Client: The target is the HTH-type transcriptional regulator SarZ, from Bacillota.

Target sequence: MNKHGMDTPFSNLFREIGMKLKGSADARLNELGLNSQQGRMIGYIFENQEKGIIQKDLADQFKRKGASITSMLQGLEKKGYIERVISENDERQKYIYVLEKGALLVEEFNKIFSEVENSITSNLSQEETDTLQALLLKVKSNL

Starting minibinder: SASAFLLEVIAQYRAGRKAVRKLRKRLGPKKNKKLIRRLSKKVRQAFIKGFKRYIELRREENGPKVLSVTERFDFLDSL

A model of the two together, with the target as the first chain:
């Protein structure tokens, strides 16, 4: 197996482009003081908090040890993105909610994702962009 | 606009939390612990519903399908 772009030029280009896009998203998250896993956690809590989420649900969802989830939740709580609230019926059970700062952060993630998407073709003309999209769709349709 | 609605939702949440804190300070925490928790829960639930409505309004303004934050992170990780 090679390990070189010269053997598999298109596969290497897709991989390198993907790594650059992920790096750009990570850099924007780092400007907010976050990493990708913290971003995923906040998004998941926001999407599921109405149904009631406890720490075990997060451990199961992210396939992580409880101590790792606890440490991440403590960090997010310290930054003001979430709160943990003791259940009325079971004082050993805490529900997890996104605070207003965390909800605004979810909106910021949408801006980051849009900016990363726009960067893919920012140096291309409209004709080049249209051609690239058509060719990628053609390749996709054969696979 | 969806942005104006979000600012109102946030302002109401902040005001609600402030009102609960003032009530707790005035009444003393020991005698009214369950009441304070219940009021805090109502303030939180109103915020959650208001923000959910904001997301709906934003989708109406933009028109295109909007992936969840989780779906977008999954996409980036697959690259």
């Amino acid at each position: 197996m090679n390990k070189h772009g010269m053997d598999t030029p298109f596969s290497n280009l897709f991989r390198e482009i993907g790594m650059k896009l992920k790096g750009s998203a990570d850099a924007r998250l780092n400007e907010l003081g976050l990493n990708s896993q913290q971003g995923r956690m906040i998004g998941y809590i926001f999407e599921n908090q109405e149904k009631g989420i406890i720490q075990k649900d997060l451990a199961d969802q992210f396939k992580r040890k409880g101590a790792s989830i606890t440490s991440m939740l403590q960090g997010l709580e310290k930054k003001g993105y979430i709160e943990r609230v003791i259940s009325e019926n079971d004082e050993r059970q805490k529900y997890i909610y996104v605070l207003e700062k965390g909800a605004l952060l979810v909106e910021e993630f949408n801006k980051i994702f849009s900016e990363v998407e726009n960067s893919i073709t920012s140096n291309l003309s409209q004709e080049e962009t249209d051609t690239l999209q058509a060719l990628l769709l053609k390749v996709k349709s054969n696979l | 606009s969806a942005s104006a609605f979000l600012l109102e939702v946030i302002a109401q949440y902040r005001a609600g939390r402030k009102a609960v804190r003032k009530l707790r300070k005035r009444l003393g925490p020991k005698k009214n612990k369950k009441l304070i928790r219940r009021l805090s829960k109502k303030v939180r639930q109103a915020f959650i519903k208001g923000f959910k409505r904001y997301i709906e309004l934003r989708r109406e303004e933009n028109g295109p399908k909007v992936l969840s934050v989780t779906e977008r992170f999954d996409f980036l990780d697959s690259l």

Consultant: All structures and binding effects here are computed predictions, not experimental measurements.

Client: What does I10V, in the binder's helix 1, do?

Consultant: Predicted affinity rises, and this mutant becomes the current lead. Ile10 rests against target Leu104; the shorter valine keeps that contact and also meets target Glu100. Binder Ser3 and Tyr54 gain hydrogen bonds to target Glu107 and Asn110, respectively, though binder Asp77 loses its salt bridge to target Lys22. Less bulk may let the helix settle closer.

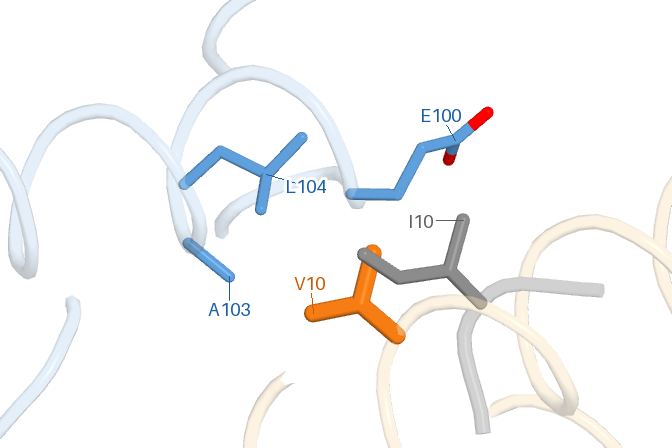
I10V near target Glu100, Ala103 and Leu104, with the old side chain gray, the new one orange and target residues blue. Throughout, dashed lines are the polar contacts of just the one model drawn; only those that persist from model to model count as bonds in the text.

Client: What about K41Q in helix 2?

Consultant: Predicted affinity is about the same, so the lead stays. Lys41 forms a salt bridge with target Glu88, which neutral glutamine only grazes. That charge pair appears to add little.

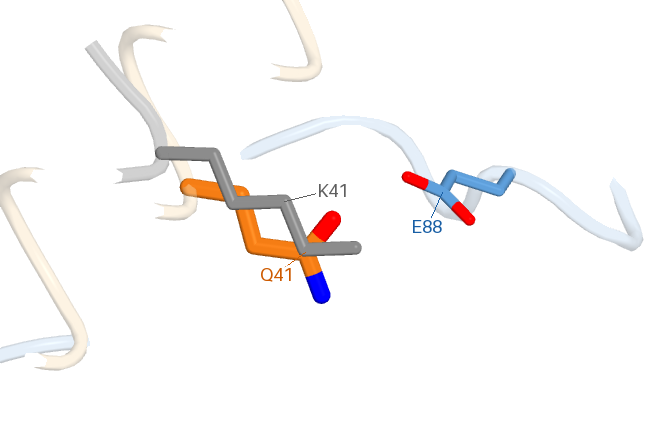
K41Q beside target Glu88.

Client: And F73D in helix 3?

Consultant: It is predicted to bind worse and is set aside. The Phe73 ring nestles among target Leu29, Gly39, Arg40, Phe109 and Phe113. Aspartate keeps only Arg40, and the binder shifts position. A small charged group seems poorly suited to this largely hydrophobic pocket.

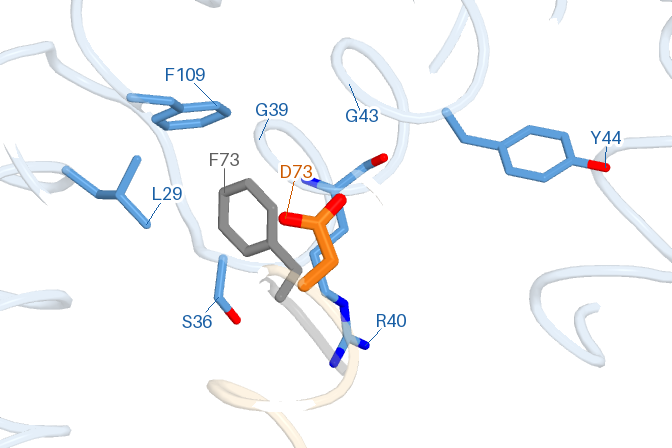
F73D among target Leu29, Gly39, Arg40 and Phe109.

Client: How does L7K/R72P, in helices 1 and 3, fare?

Consultant: Predicted affinity falls, so neither is kept. Leu7 only brushes target Leu104, and lysine finds no stable partner. Proline retains Arg72's contact with target Phe113 but may strain the helix, since it cannot donate a backbone hydrogen bond. Either substitution could be responsible.

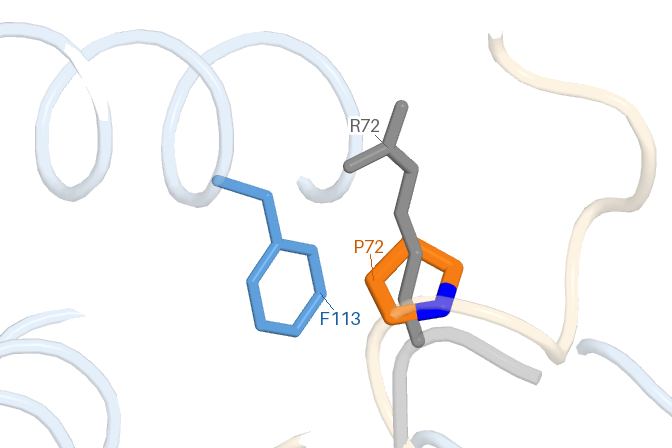
R72P beside target Phe113.

Client: What happens with R17H in helix 1?

Consultant: This mutant is predicted to bind far more weakly and is dropped. Arg17 makes a salt bridge with target Glu100, whereas histidine, shorter and mostly neutral, holds no lasting contact. Binder Arg14 pairs with Glu100 instead, apparently without making up the loss, so the placement of the charge seems to matter.

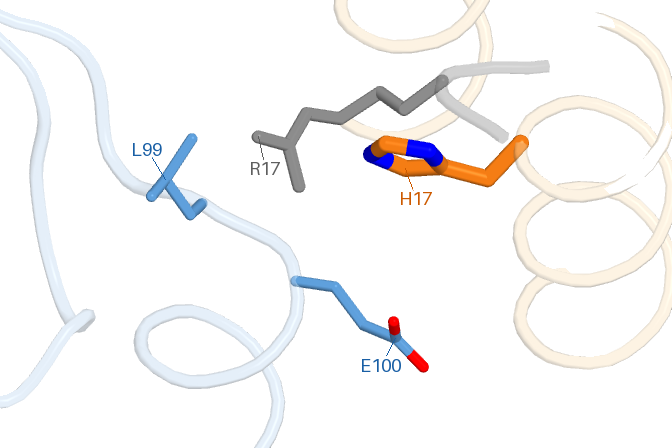
R17H near target Leu99 and Glu100.

Client: And T70Y in helix 3?

Consultant: Predicted binding hardly changes, and Thr70 stays. Threonine hydrogen-bonds to target Glu47 through both backbone and side chain. Tyrosine gives up those bonds, lies against target Arg40, Gly43, Tyr44 and Phe62, and bonds to target Gln61. The gains and losses may roughly cancel.

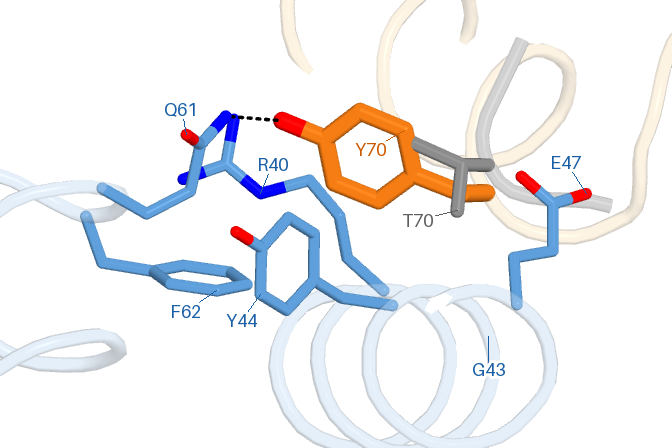
T70Y with target Arg40, Gly43, Tyr44, Glu47, Gln61 and Phe62.

Client: What about K52Y/L79H, in helix 2 and at the C-terminus?

Consultant: The pair is predicted to bind worse and is not kept. Tyr52 replaces lysine's salt bridge to target Glu50 with a hydrogen bond and packing. His79 loses leucine's contacts with target Gly18 and Lys22. Either the lost charge pair or the lost nonpolar contact could explain it.

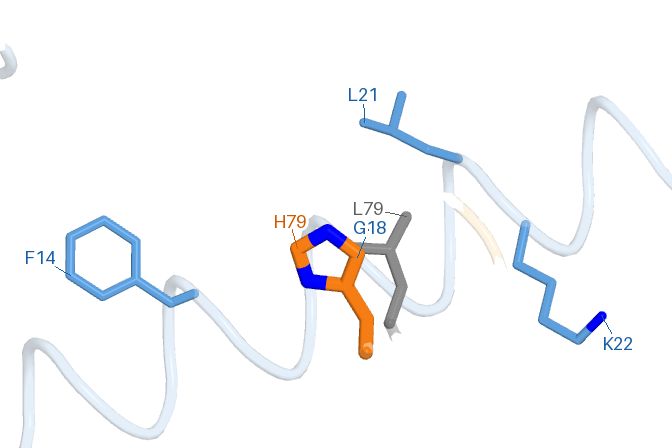
L79H near target Phe14, Gly18, Leu21 and Lys22.

Client: What does F51A in helix 2 do?

Consultant: Predicted affinity rises sharply, making I10V/F51A the current lead. Phe51 touches target Phe46 and Ala103, while alanine touches only Phe46, and binder Asp77 loses its salt bridge to target Arg40. These contacts do not explain the gain. One possibility is that the large ring crowds the interface.

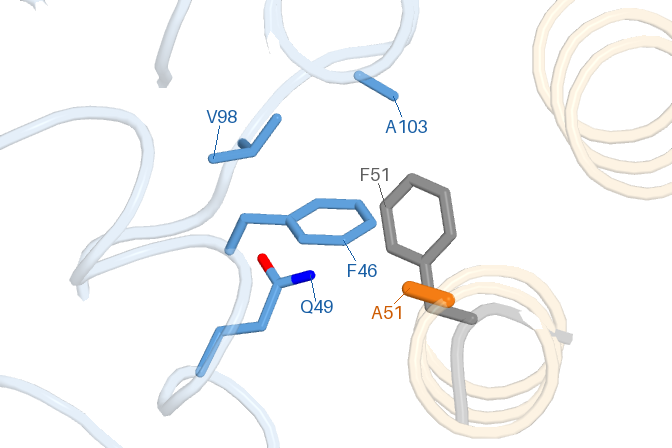
F51A among target Phe46, Gln49, Val98 and Ala103.

Client: And Y13Q/F47H, in helices 1 and 2?

Consultant: Predicted affinity holds level, so the lead stands. Gln13 keeps tyrosine's contacts with target Leu99 and Glu100 and adds a hydrogen bond to the Glu100 backbone. His47 trades phenylalanine's packing against target Ala103 for a bond to the backbone of target Val98. Polar bonds may offset the lost hydrophobic surface.

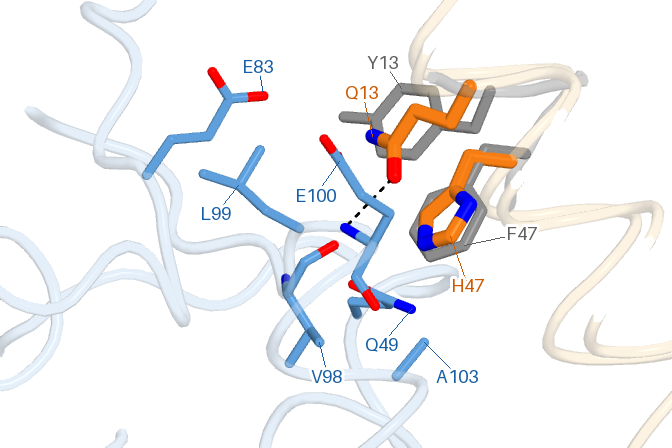
Y13Q/F47H near target Val98, Leu99, Glu100 and Ala103.

Client: How about I48N in helix 2?

Consultant: It is predicted to bind more weakly, and Ile48 remains. Both side chains lie against target Gln49, Glu50 and Tyr97, and asparagine even adds a hydrogen bond to Gln49. Burying a polar amide probably costs more than that bond repays.

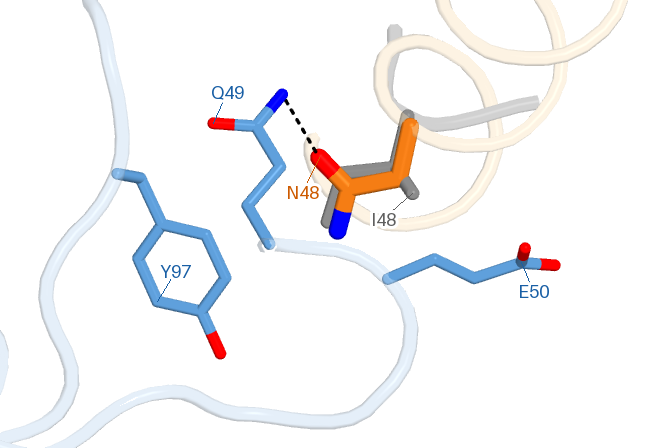
I48N against target Gln49, Glu50 and Tyr97.

Client: What does F73V in helix 3 give?

Consultant: Predicted affinity falls, so Phe73 stays. Valine still meets target Ser36, Arg40 and Phe113 but loses the ring's contacts with Leu29, Gly39 and Phe109. Being hydrophobic seems insufficient without the size to fill the pocket.

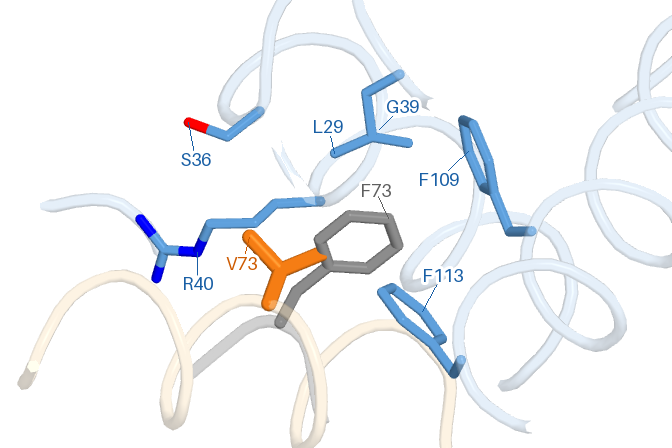
F73V among target Leu29, Ser36, Gly39, Arg40, Phe109 and Phe113.

Client: And K52D/F73Y, in helices 2 and 3?

Consultant: This mutant is predicted to bind worse and is discarded. Asp52 puts a negative charge beside target Glu50, where lysine makes a salt bridge. Tyr73 keeps most of phenylalanine's contacts but loses target Phe109. Charge repulsion and a poorly accommodated hydroxyl are both plausible causes, and the pair cannot separate them.

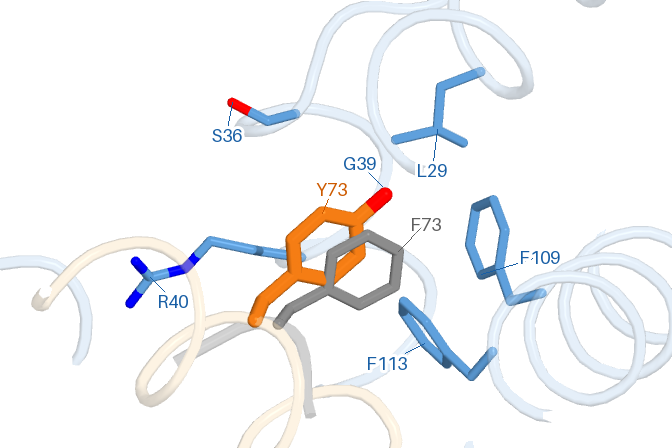
F73Y among target Leu29, Ser36, Gly39, Arg40, Phe109 and Phe113.

Client: What about R44N in helix 2?

Consultant: Predicted affinity falls, and the lead keeps Arg44. Arginine pairs with target Glu83 and lies along target Val85 and Tyr97, while asparagine makes no persistent contact. Both charge and reach probably count here.

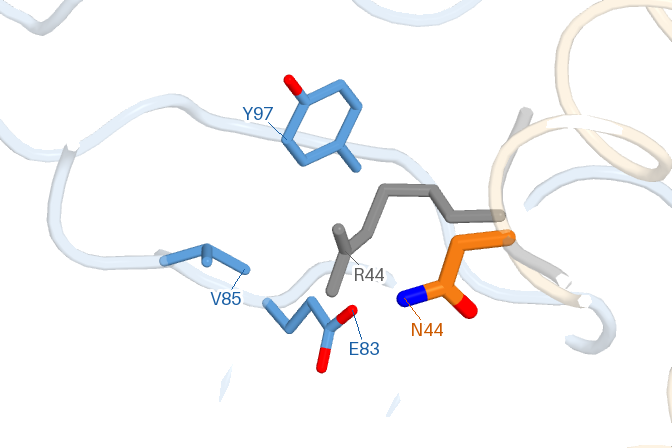
R44N near target Glu83, Val85 and Tyr97.

Client: How does V69S/L76V in helix 3 fare?

Consultant: It is predicted to bind more weakly, so neither substitution carries forward. Ser69 preserves the backbone hydrogen bond to target Glu47 but loses valine's contact with target Phe109. Val76 keeps leucine's contacts with target Ala25 and Phe113 and adds Lys22. Lost hydrophobic packing at position 69 is a plausible cause, though it is not isolated.

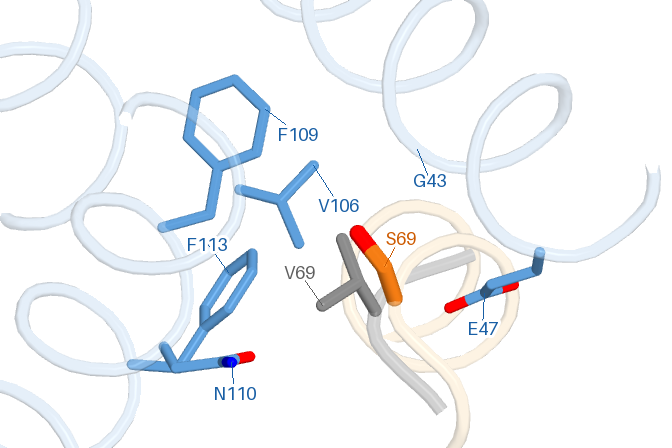
V69S near target Gly43, Glu47, Phe109 and Phe113.

Client: And Y54H in helix 2?

Consultant: Predicted binding is essentially unchanged, and Tyr54 stays. Histidine still rests on target Phe46 but lacks tyrosine's hydrogen bonds to target Glu107 and Asn110. Binder Arg58 gains a salt bridge to Glu107, which may compensate.

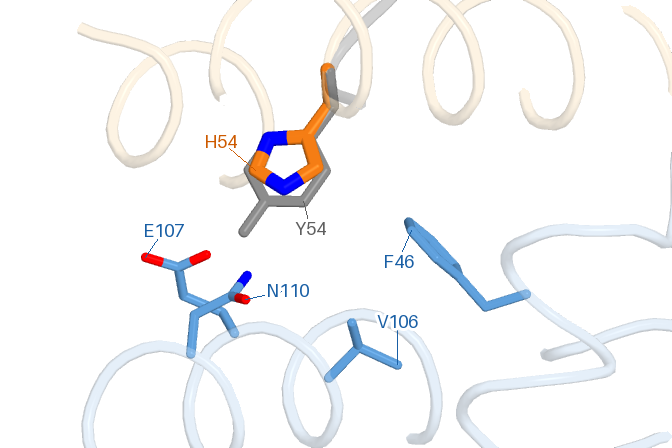
Y54H with target Phe46, Val106, Glu107 and Asn110.

Client: What does D74Q in helix 3 do?

Consultant: Predicted affinity stays about where it is, as does the lead. Asp74's salt bridge to target Arg40 gives way to glancing contacts with target Arg40 and Gln61. Binder Asp77 then pairs with Arg40, perhaps covering the loss.

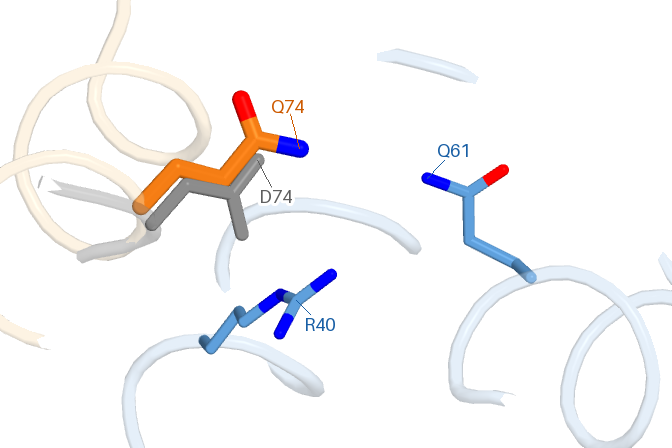
D74Q near target Arg40 and Gln61.

Client: How about R58Y/D77Y, in helices 2 and 3?

Consultant: It is predicted to bind more tightly, and both substitutions join the current lead. Tyr58 stays against target Asn110 but swaps arginine's hydrogen bond there for one to target Ser114. Asp77 hydrogen-bonds to target Ser36, whereas Tyr77 spreads over target Lys22, Asp26 and Ser36, bonding to Asp26's side chain and backbone. Broader coverage may help, but neither substitution can be credited alone.

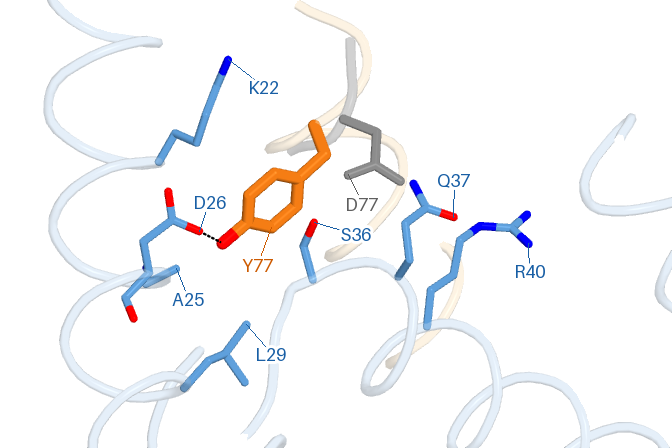
D77Y near target Lys22, Asp26, Ser36 and Arg40.

Client: And Y77E in helix 3?

Consultant: Predicted affinity is comparable, so Tyr77 stays. Glutamate exchanges tyrosine's contacts with target Lys22, Asp26 and Ser36 for a hydrogen bond to target Gln37, and binder Tyr58 loses its bond to target Ser114. Neither that bond nor a ring at position 77 appears essential.

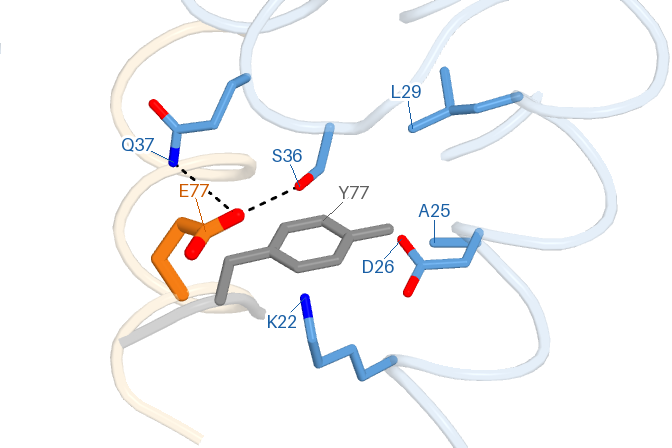
Y77E near target Lys22, Asp26, Ser36 and Gln37.

Client: Which design is best overall?

Consultant: The one carrying I10V/F51A/R58Y/D77Y. It is predicted to bind far better than the start, with a confidently modelled interface.

Final sequence: SASAFLLEVVAQYRAGRKAVRKLRKRLGPKKNKKLIRRLSKKVRQAFIKGAKRYIELYREENGPKVLSVTERFDFLYSL

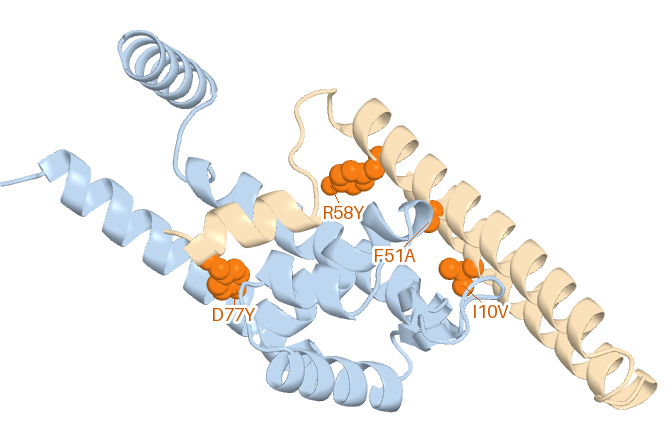
The final complex, with the target pale blue, the binder pale orange and the side chains that differ from the start as orange spheres.

Client: So what does this target want from a binder?

Consultant: The predictions favor long, positive side chains at binder positions 17 and 44, facing target Glu100 and Glu83. Lys52 opposite target Glu50 probably helps too, although it changes only in double mutants. Not every salt bridge matters equally: binder Lys41 and Asp74 each tolerate glutamine.

They also favor hydrophobic side chains sized to their sites. On the binder, that means phenylalanine at 73 for the pocket lined by target Leu29, Phe109 and Phe113, isoleucine at 48 against target Tyr97, and possibly valine at 69. Smaller residues are preferred at 10, where valine suits, and especially at 51, where alanine faces target Phe46. Tyrosines at 58 and 77 are favored together, though 77 also accepts glutamate. Positions 54 and 70, and 13 and 47 as a pair, allow some variation.

The predictions argue against a bulky ring at binder position 51, short neutral residues at 17 or 44, a polar amide at 48, and a small or charged residue at 73. More tentatively, they disfavor an acid at 52 and proline within helix 3.